Reading a minibinder's interface with a Skp1-related protein

The starting design is a 65-residue, three-helix minibinder set against a Skp1-related protein from Steinernema. All structures and binding effects here are predicted by a model, not measured in a laboratory.

Target: MTTFRLQSKDGELVEISSEALQQSITLRTMIEGTDLESGDTPIPLDNLDGATIRKVVEWCEKHKKDAEPQPEPSEPGPKPAQPPFDMTPWDRQFLGVDAISIPEMATLIQAANYLDIPLLYKYCCKRIFLDYIKDRSVEQLRAVFEPREESAPPNN

Starting binder: SDRRRFDEAIRSLSSFIRRVKRRQRENGLPDDDDNFVDQMTDDDFAEFRSLPIIILSLYLILRAQ

A model of the two together, with the target as the first chain:
Amino acid sequence: MTTFRLQSKDGELVEISSEALQQSITLRTMIEGTDLESGDTPIPLDNLDGATIRKVVEWCEKHKKDAEPQPEPSEPGPKPAQPPFDMTPWDRQFLGVDAISIPEMATLIQAANYLDIPLLYKYCCKRIFLDYIKDRSVEQLRAVFEPREESAPPNN
Amino acid sequence: SDRRRFDEAIRSLSSFIRRVKRRQRENGLPDDDDNFVDQMTDDDFAEFRSLPIIILSLYLILRAQ
């Protein structure tokens, strides 16, 4: 069994199995383009903190048996059969409001975009819609996503 | 400015949701929030997927100021 080590911007090392790594098109491409299969040198992820990398790795390990995503093709039309969009109970809890705050979701979705992990990105988008977007006015949306300087929650 | 871009992204998101819900209703699809994202066309989802990343990226930039 082959593993790789990911290094956070704060120097933390997080291991990922080669099977789980395949969910990231970016990491897969890096490995295919270099001789990093030995695991001798950690893969630096200078934009990501260790907590975010741990969350990404946990998701990828849980989903390592899923089909490997492919880079966007130039072919026309929708993709062939896709994995179901219904999240498992594990995914609902993993990405739910009780497990992840808005700042953590912000770093996680940026990580999923940076590492090009399409299914995680889609799950984050669906979670964000259900938890923060549906049934909200422009003002309510602004209040949900706007960082505040120190104030308590906006209403009583 | 980043504040103006954030406000524009929020308005774009609200407008997008309204347009897609109207189109789904006109096409006879259920008005069900649990299926809203799953009922999007590929083109609509491509637009939708970019909006949360834009908003959250601006959130992080504004928070860091």
């Amino acid at each position: 069994m082959t593993t790789f080590r990911l290094q956070s911007k704060d120097g933390e090392l997080v291991e990922i199995s080669s099977e789980a790594l395949q969910q990231s098109i970016t990491l897969r491409t890096m490995i295919e383009g270099t001789d990093l299969e030995s695991g001798d040198t950690p893969i630096p992820l200078d934009n990501l903190d260790g907590a975010t990398i741990r969350k990404v790795v946990e998701w990828c390990e849980k989903h390592k048996k899923d089909a490997e995503p492919q880079p966007e093709p130039s072919e026309p039309g929708p993709k062939p059969a896709q994995p179901p969009f219904d999240m498992t109970p594990w995914d609902r809890q993993f990405l739910g409001v009780d497990a992840i705050s808005i700042p953590e979701m912000a770093t996680l979705i940026q990580a999923a975009n940076y590492l090009d992990i399409p299914l995680l990105y889609k799950y984050c988008c669906k979670r964000i819609f259900l938890d923060y977007i549906k049934d909200r006015s422009v003002e309510q949306l602004r209040a949900v996503f706007e960082p505040r300087e120190e104030s308590a929650p906006p209403n009583n | 400015s980043d504040r103006r871009r954030f406000d524009e992204a929020i308005r774009s998101l609200s407008s997008f949701i309204r347009r897609v819900k109207r189109r789904q209703r006109e096409n006879g699809l259920p008005d069900d929030d649990d299926n809203f994202v799953d009922q999007m066309t590929d083109d609509d989802f491509a637009e939708f997927r970019s909006l949360p990343i834009i908003i959250l990226s601006l959130y992080l930039i504004l928070r860091a100021q």

Below, residues numbered up to 65 are the binder's, and higher numbers are the target's. Binder helix 1 lies along I133, V138, L141, R142 and F145. Helix 2 crosses K126 and F129, and helix 3 runs from around Y121 to P103.

1. Problem: L13 in helix 1 touches I133. For predicted binding, is L13Q an upgrade or a downgrade? Solution: Neither; a sideways move, and the edit is dropped. Glutamine still meets I133, so this contact seems to tolerate a polar side chain.

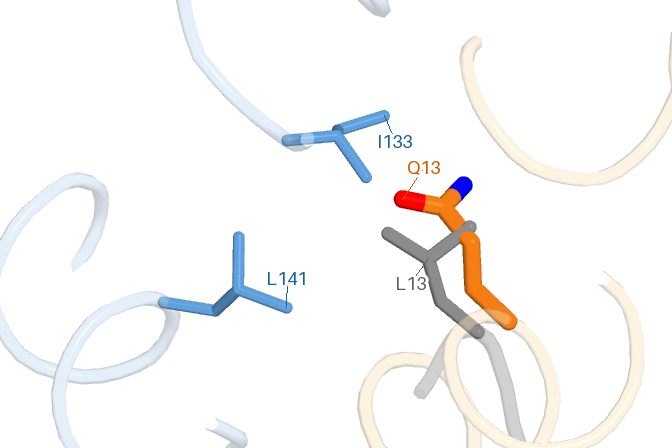
L13Q near I133 and L141, with the old side chain gray, the new one orange and target residues blue. Each close-up shows one of several predicted models, with close polar atoms joined by dashes; a bond that most other predictions lack is treated as absent in the text.

2. Problem: I10 in helix 1 rests against V138 and L141. Up, down or flat: how does I10Y affect predicted binding? Solution: Down. Tyrosine hydrogen-bonds to the L141 backbone and reaches R142 and F145, but leaves V138. The ring may be too bulky to sit well here.

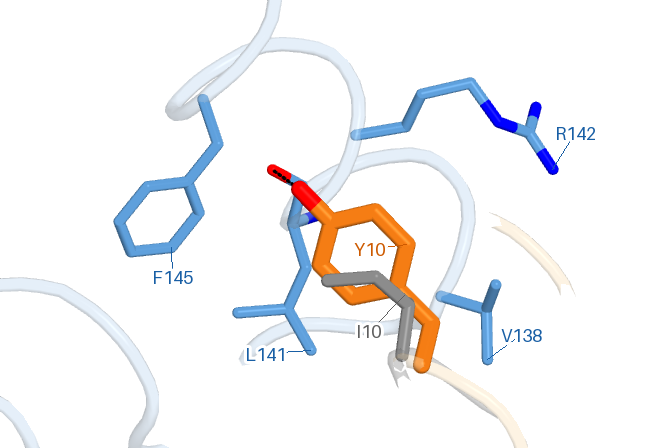
I10Y with V138, L141, R142 and F145.

3. Problem: D33 in helix 2 touches F129 and K134, near the like-charged D135. Rank D33H against the best design so far: which is predicted to bind more strongly? Solution: They look equivalent, so D33 stays. Histidine keeps only K134; relief from repulsion may offset losing F129.

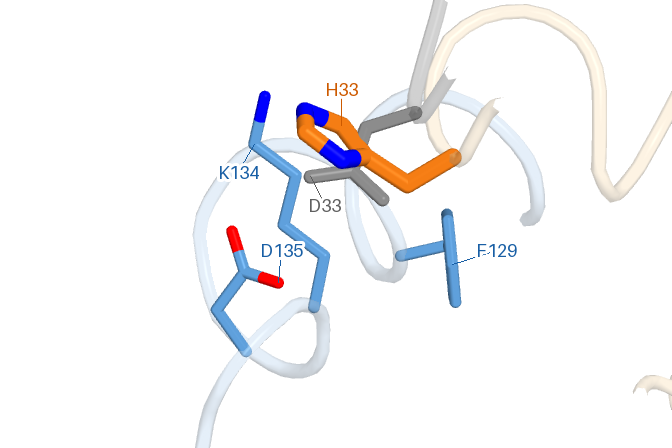
D33H with F129, K134 and D135.

4. Problem: L60 in helix 3 lies against A106. Is L60Q a predicted upgrade or downgrade? Solution: Neither, and L60 stays. Glutamine only grazes P103, suggesting that the leucine's contact contributes little.

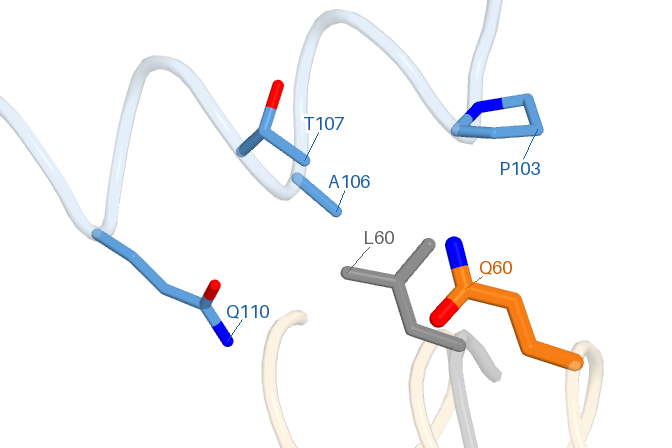
L60Q with P103, A106, T107 and Q110.

5. Problem: L56 in helix 3 contacts A106 and F145. Does L56M send predicted binding up, down or leave it flat? Solution: Up, and the edit is kept. Methionine holds both contacts and adds M105, I109 and I128. Its flexible, unbranched chain probably reaches deeper into this hydrophobic pocket.

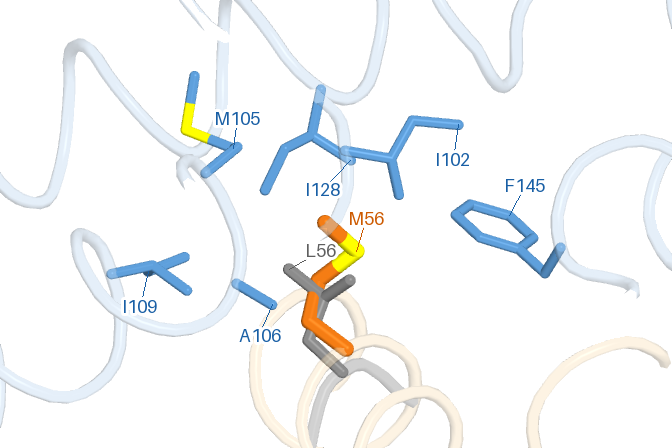
L56M with I102, M105, A106, I109, I128 and F145.

6. Problem: R63, near the end of helix 3, touches P103. Which is predicted to bind more strongly, R63M or the best design so far? Solution: The best design so far, by a wide margin. Methionine still touches P103, so the contacts do not explain the loss.

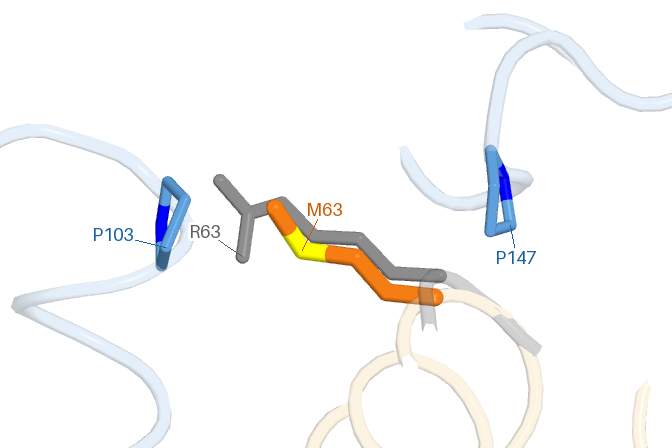
R63M with P103 and P147.

7. Problem: Y59 in helix 3 covers I102, P103 and F145. For predicted binding, is Y59V an upgrade or a downgrade? Solution: A downgrade. Valine retains only F145, and is probably too short to span the patch as the ring does.

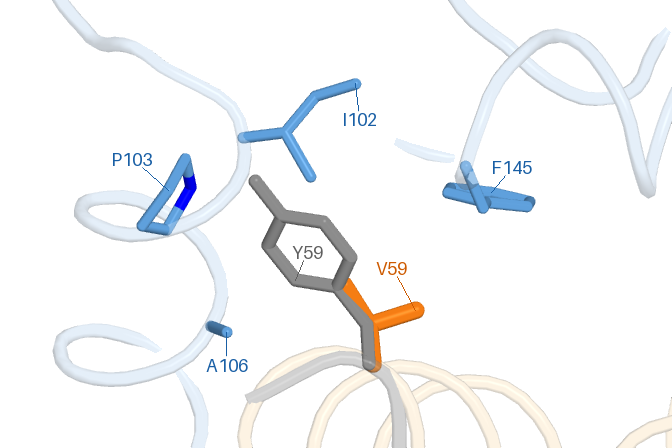
Y59V with I102, P103, A106 and F145.

8. Problem: F45 in helix 3 leans on K122. Up, down or flat: what is predicted for F45V? Solution: Down. Valine makes no lasting target contact. A ring can lie along the hydrocarbon stem of a lysine, which valine apparently cannot reach.

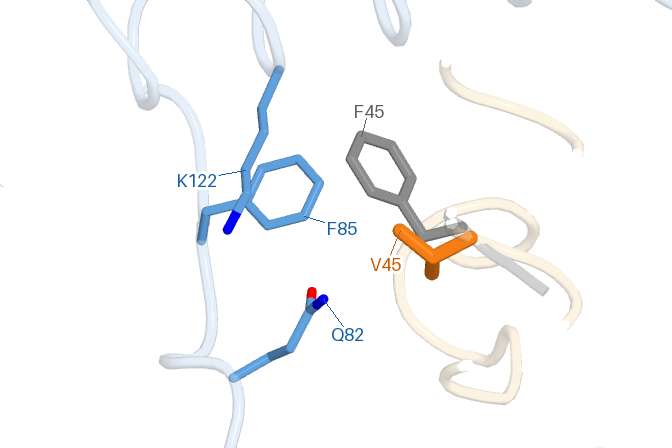
F45V with Q82, F85 and K122.

9. Problem: M56 sits among M105, A106, I109, I128 and F145. Rank M56I against the best design so far for predicted binding. Solution: The best design so far is stronger. Isoleucine trades those contacts for I102 and P103. Branching next to the backbone likely keeps it out of the pocket.

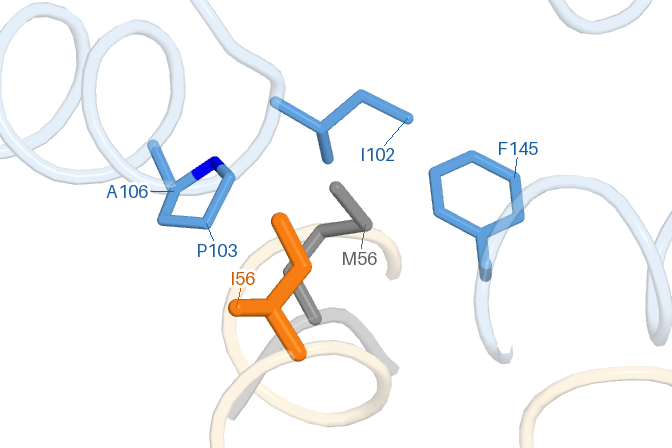
M56I with I102, P103, A106 and F145, the old binder laid onto the new pose.

10. Problem: D33 touches F129 and K134, and its helix 2 neighbor F36 also meets F129. Is D33Y with F36Y a predicted upgrade or downgrade? Solution: A downgrade. Y33 loses steady contact, while Y36 stays on F129. Either the lost contacts or the added hydroxyl at 36 could be responsible.

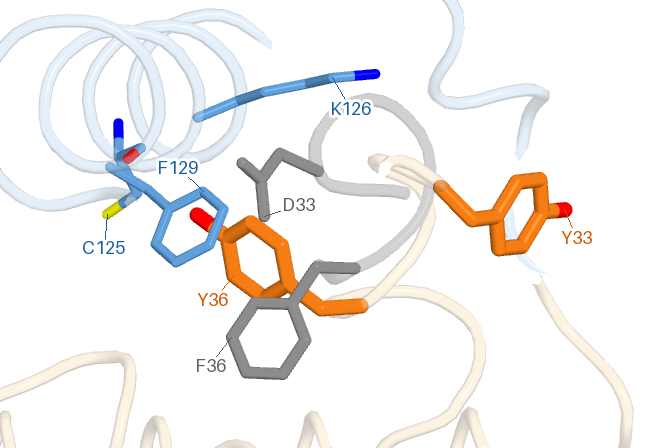
D33Y and F36Y with C125, K126 and F129, the old binder laid onto the new pose.

11. Problem: R49 in helix 3 lies against Y121 and shares a backbone hydrogen bond with it, while Y59 covers I102, P103 and F145. Up, down or flat: how does R49F with Y59L affect predicted binding? Solution: Far down. F49 touches Y121 and C125 without the hydrogen bond, L59 loses its hold, and the binder shifts. Both changes may contribute.

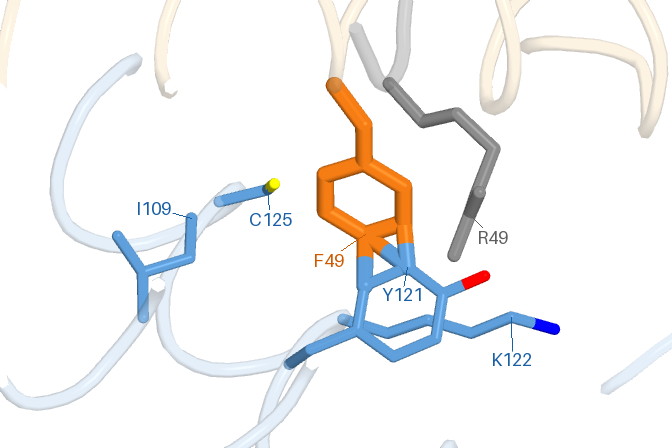
R49F with I109, Y121, K122 and C125.

12. Problem: R49 has its contact and hydrogen bond with Y121. Which is predicted to bind more strongly, R49T alone or the best design so far? Solution: The best design so far. Threonine touches Y121 and C125, but the hydrogen bond disappears, as with phenylalanine. The extra contact apparently cannot replace it.

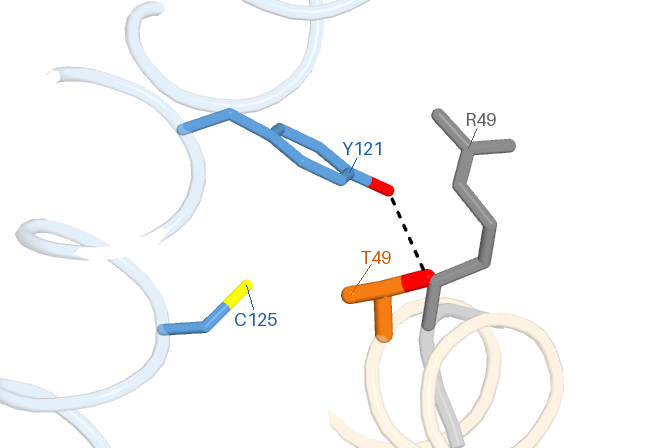
R49T with Y121 and C125, the old binder laid onto the new pose.

13. Problem: I10 meets V138 and L141, and I53 in helix 3 meets I109, Q110, N113 and Y121. Is I10L with I53L a predicted upgrade or downgrade? Solution: An upgrade, and both are kept. L10 touches L141 and R142, and L53 retains I109, Q110 and N113. Leucine may fit better or favor the helices more than isoleucine does, but neither edit can be credited alone.

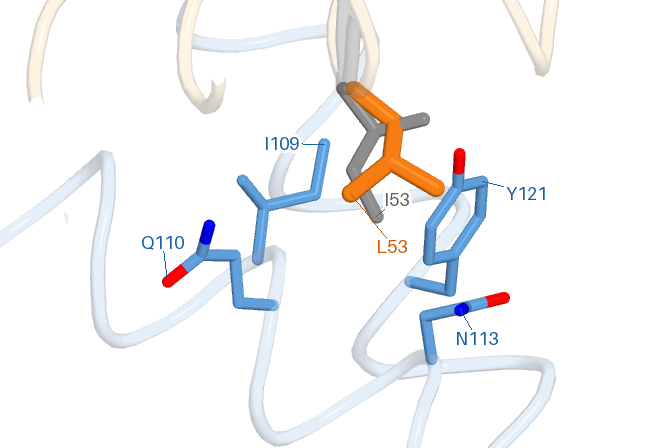
I53L with I109, Q110, N113 and Y121.

14. Problem: L53 contacts I109, Q110 and N113, and R63 touches P103. Up, down or flat: what is predicted for L53F with R63K? Solution: Far down. F53 exchanges I109 for Y121, and K63 keeps P103 and adds P147. The ring may fit poorly, though trial 6 shows that replacing R63 alone can be very costly.

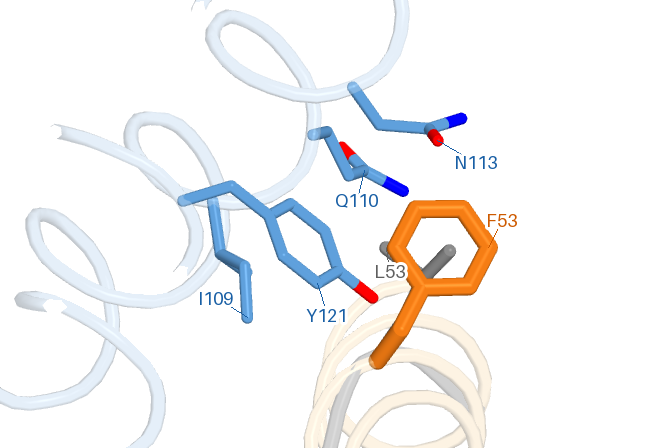
L53F with I109, Q110, N113 and Y121.

15. Problem: F36 rests on F129. Rank F36W against the best design so far for predicted binding. Solution: The best design so far is much stronger. Tryptophan only brushes F129 and K134, and D33 also leaves F129. The larger ring probably cannot settle where phenylalanine does.

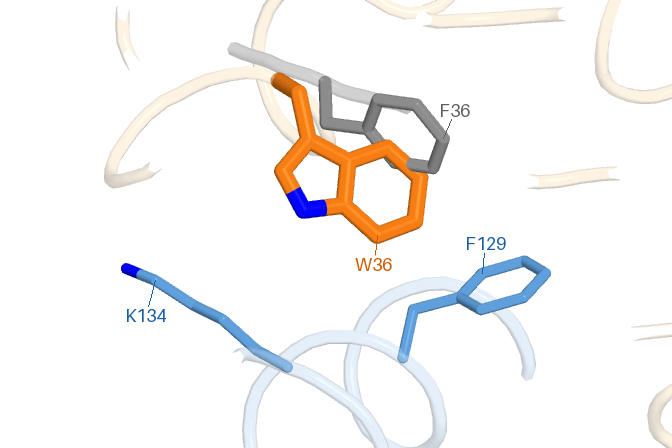
F36W with F129 and K134.

16. Problem: F45 leans on K122. For predicted binding, is F45Y an upgrade or a downgrade? Solution: An upgrade, and it is kept. Tyrosine preserves the contact, and elsewhere D33 gains a salt bridge with K134. The hydroxyl may suit the lysine's polar surroundings, although no new hydrogen bond appears.

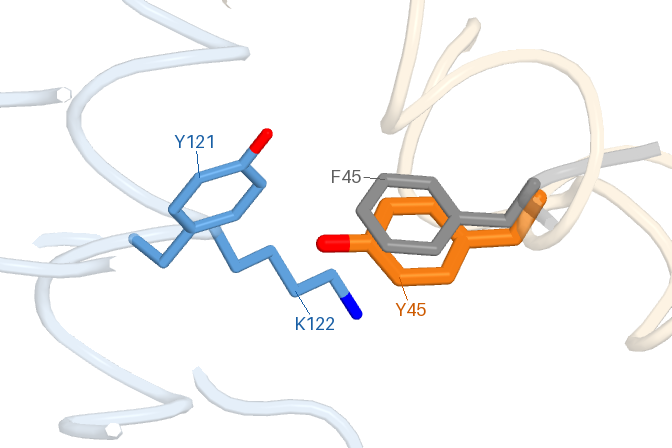
F45Y with Y121 and K122.

17. Problem: V37 in helix 2 makes only light contact with K122 and K126. Up, down or flat: how does V37A affect predicted binding? Solution: Far down. Alanine has no steady target contact. So small a change in contacts hardly explains the drop; valine may help support the binder's own fold.

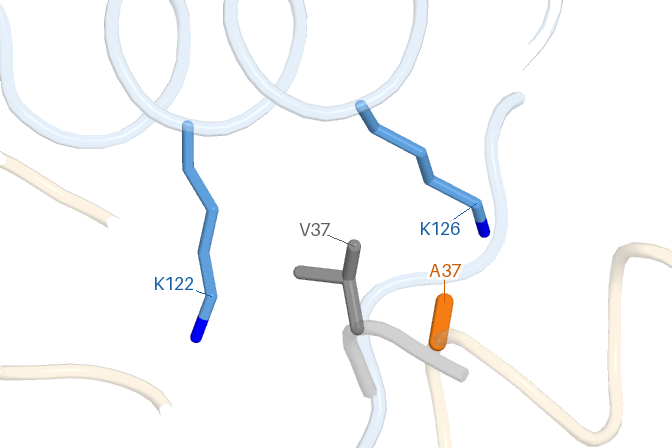
V37A with K122 and K126.

18. Problem: F48 in helix 3 sits against C125. Which is predicted to bind more strongly, F48Q or the best design so far? Solution: The best design so far, by a long way. Glutamine loses the contact and the binder moves on the target, suggesting that the hydrophobic ring helps seat it.

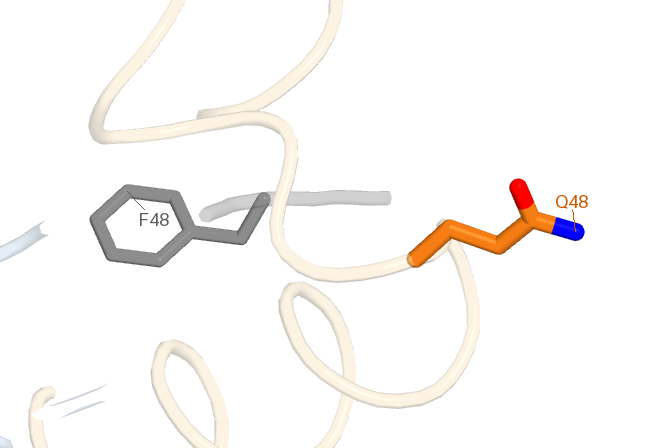
F48Q, with the old binder laid onto the new pose and no target residue close enough to draw.

The best design overall comes from trial 16 and carries I10L, F45Y, I53L and L56M. It is predicted to bind far better than the start, with a confidently modelled interface.

Final binder: SDRRRFDEALRSLSSFIRRVKRRQRENGLPDDDDNFVDQMTDDDYAEFRSLPLIIMSLYLILRAQ

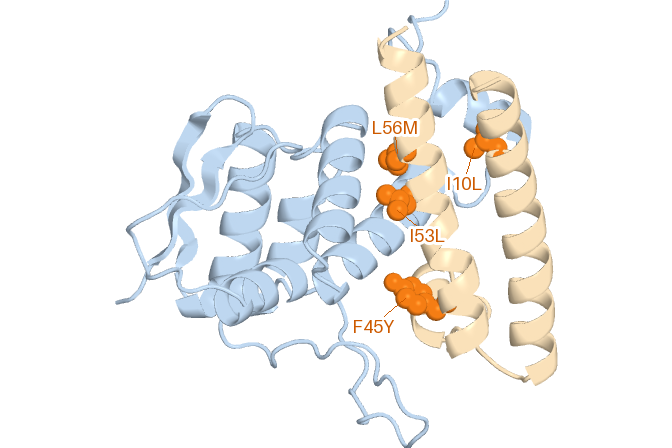
The final complex, with the target pale blue, the binder pale orange and side chains that differ from the start as orange spheres.

The predictions favor a binder anchored by helix 3. They favor methionine at 56, reaching the pocket formed by M105, A106, I109, I128 and F145, and aromatic rings around it: Y59 over I102 and P103, F48 on C125, and Y45 along K122. Arginine is preferred at 49, which hydrogen-bonds with Y121, and at 63, for less clear reasons. On the other helices, F36 against F129 and valine at 37 are worth keeping. Leucines at 10 and 53 are favored as a pair, while 13, 33 and 60 each tolerate the polar substitution tried there alone.

The changes to avoid, by these predictions, are shrinking the side chains at 37, 45 or 59, putting glutamine at 48 or isoleucine at 56, and introducing a bulkier residue such as tyrosine at 10 or tryptophan at 36.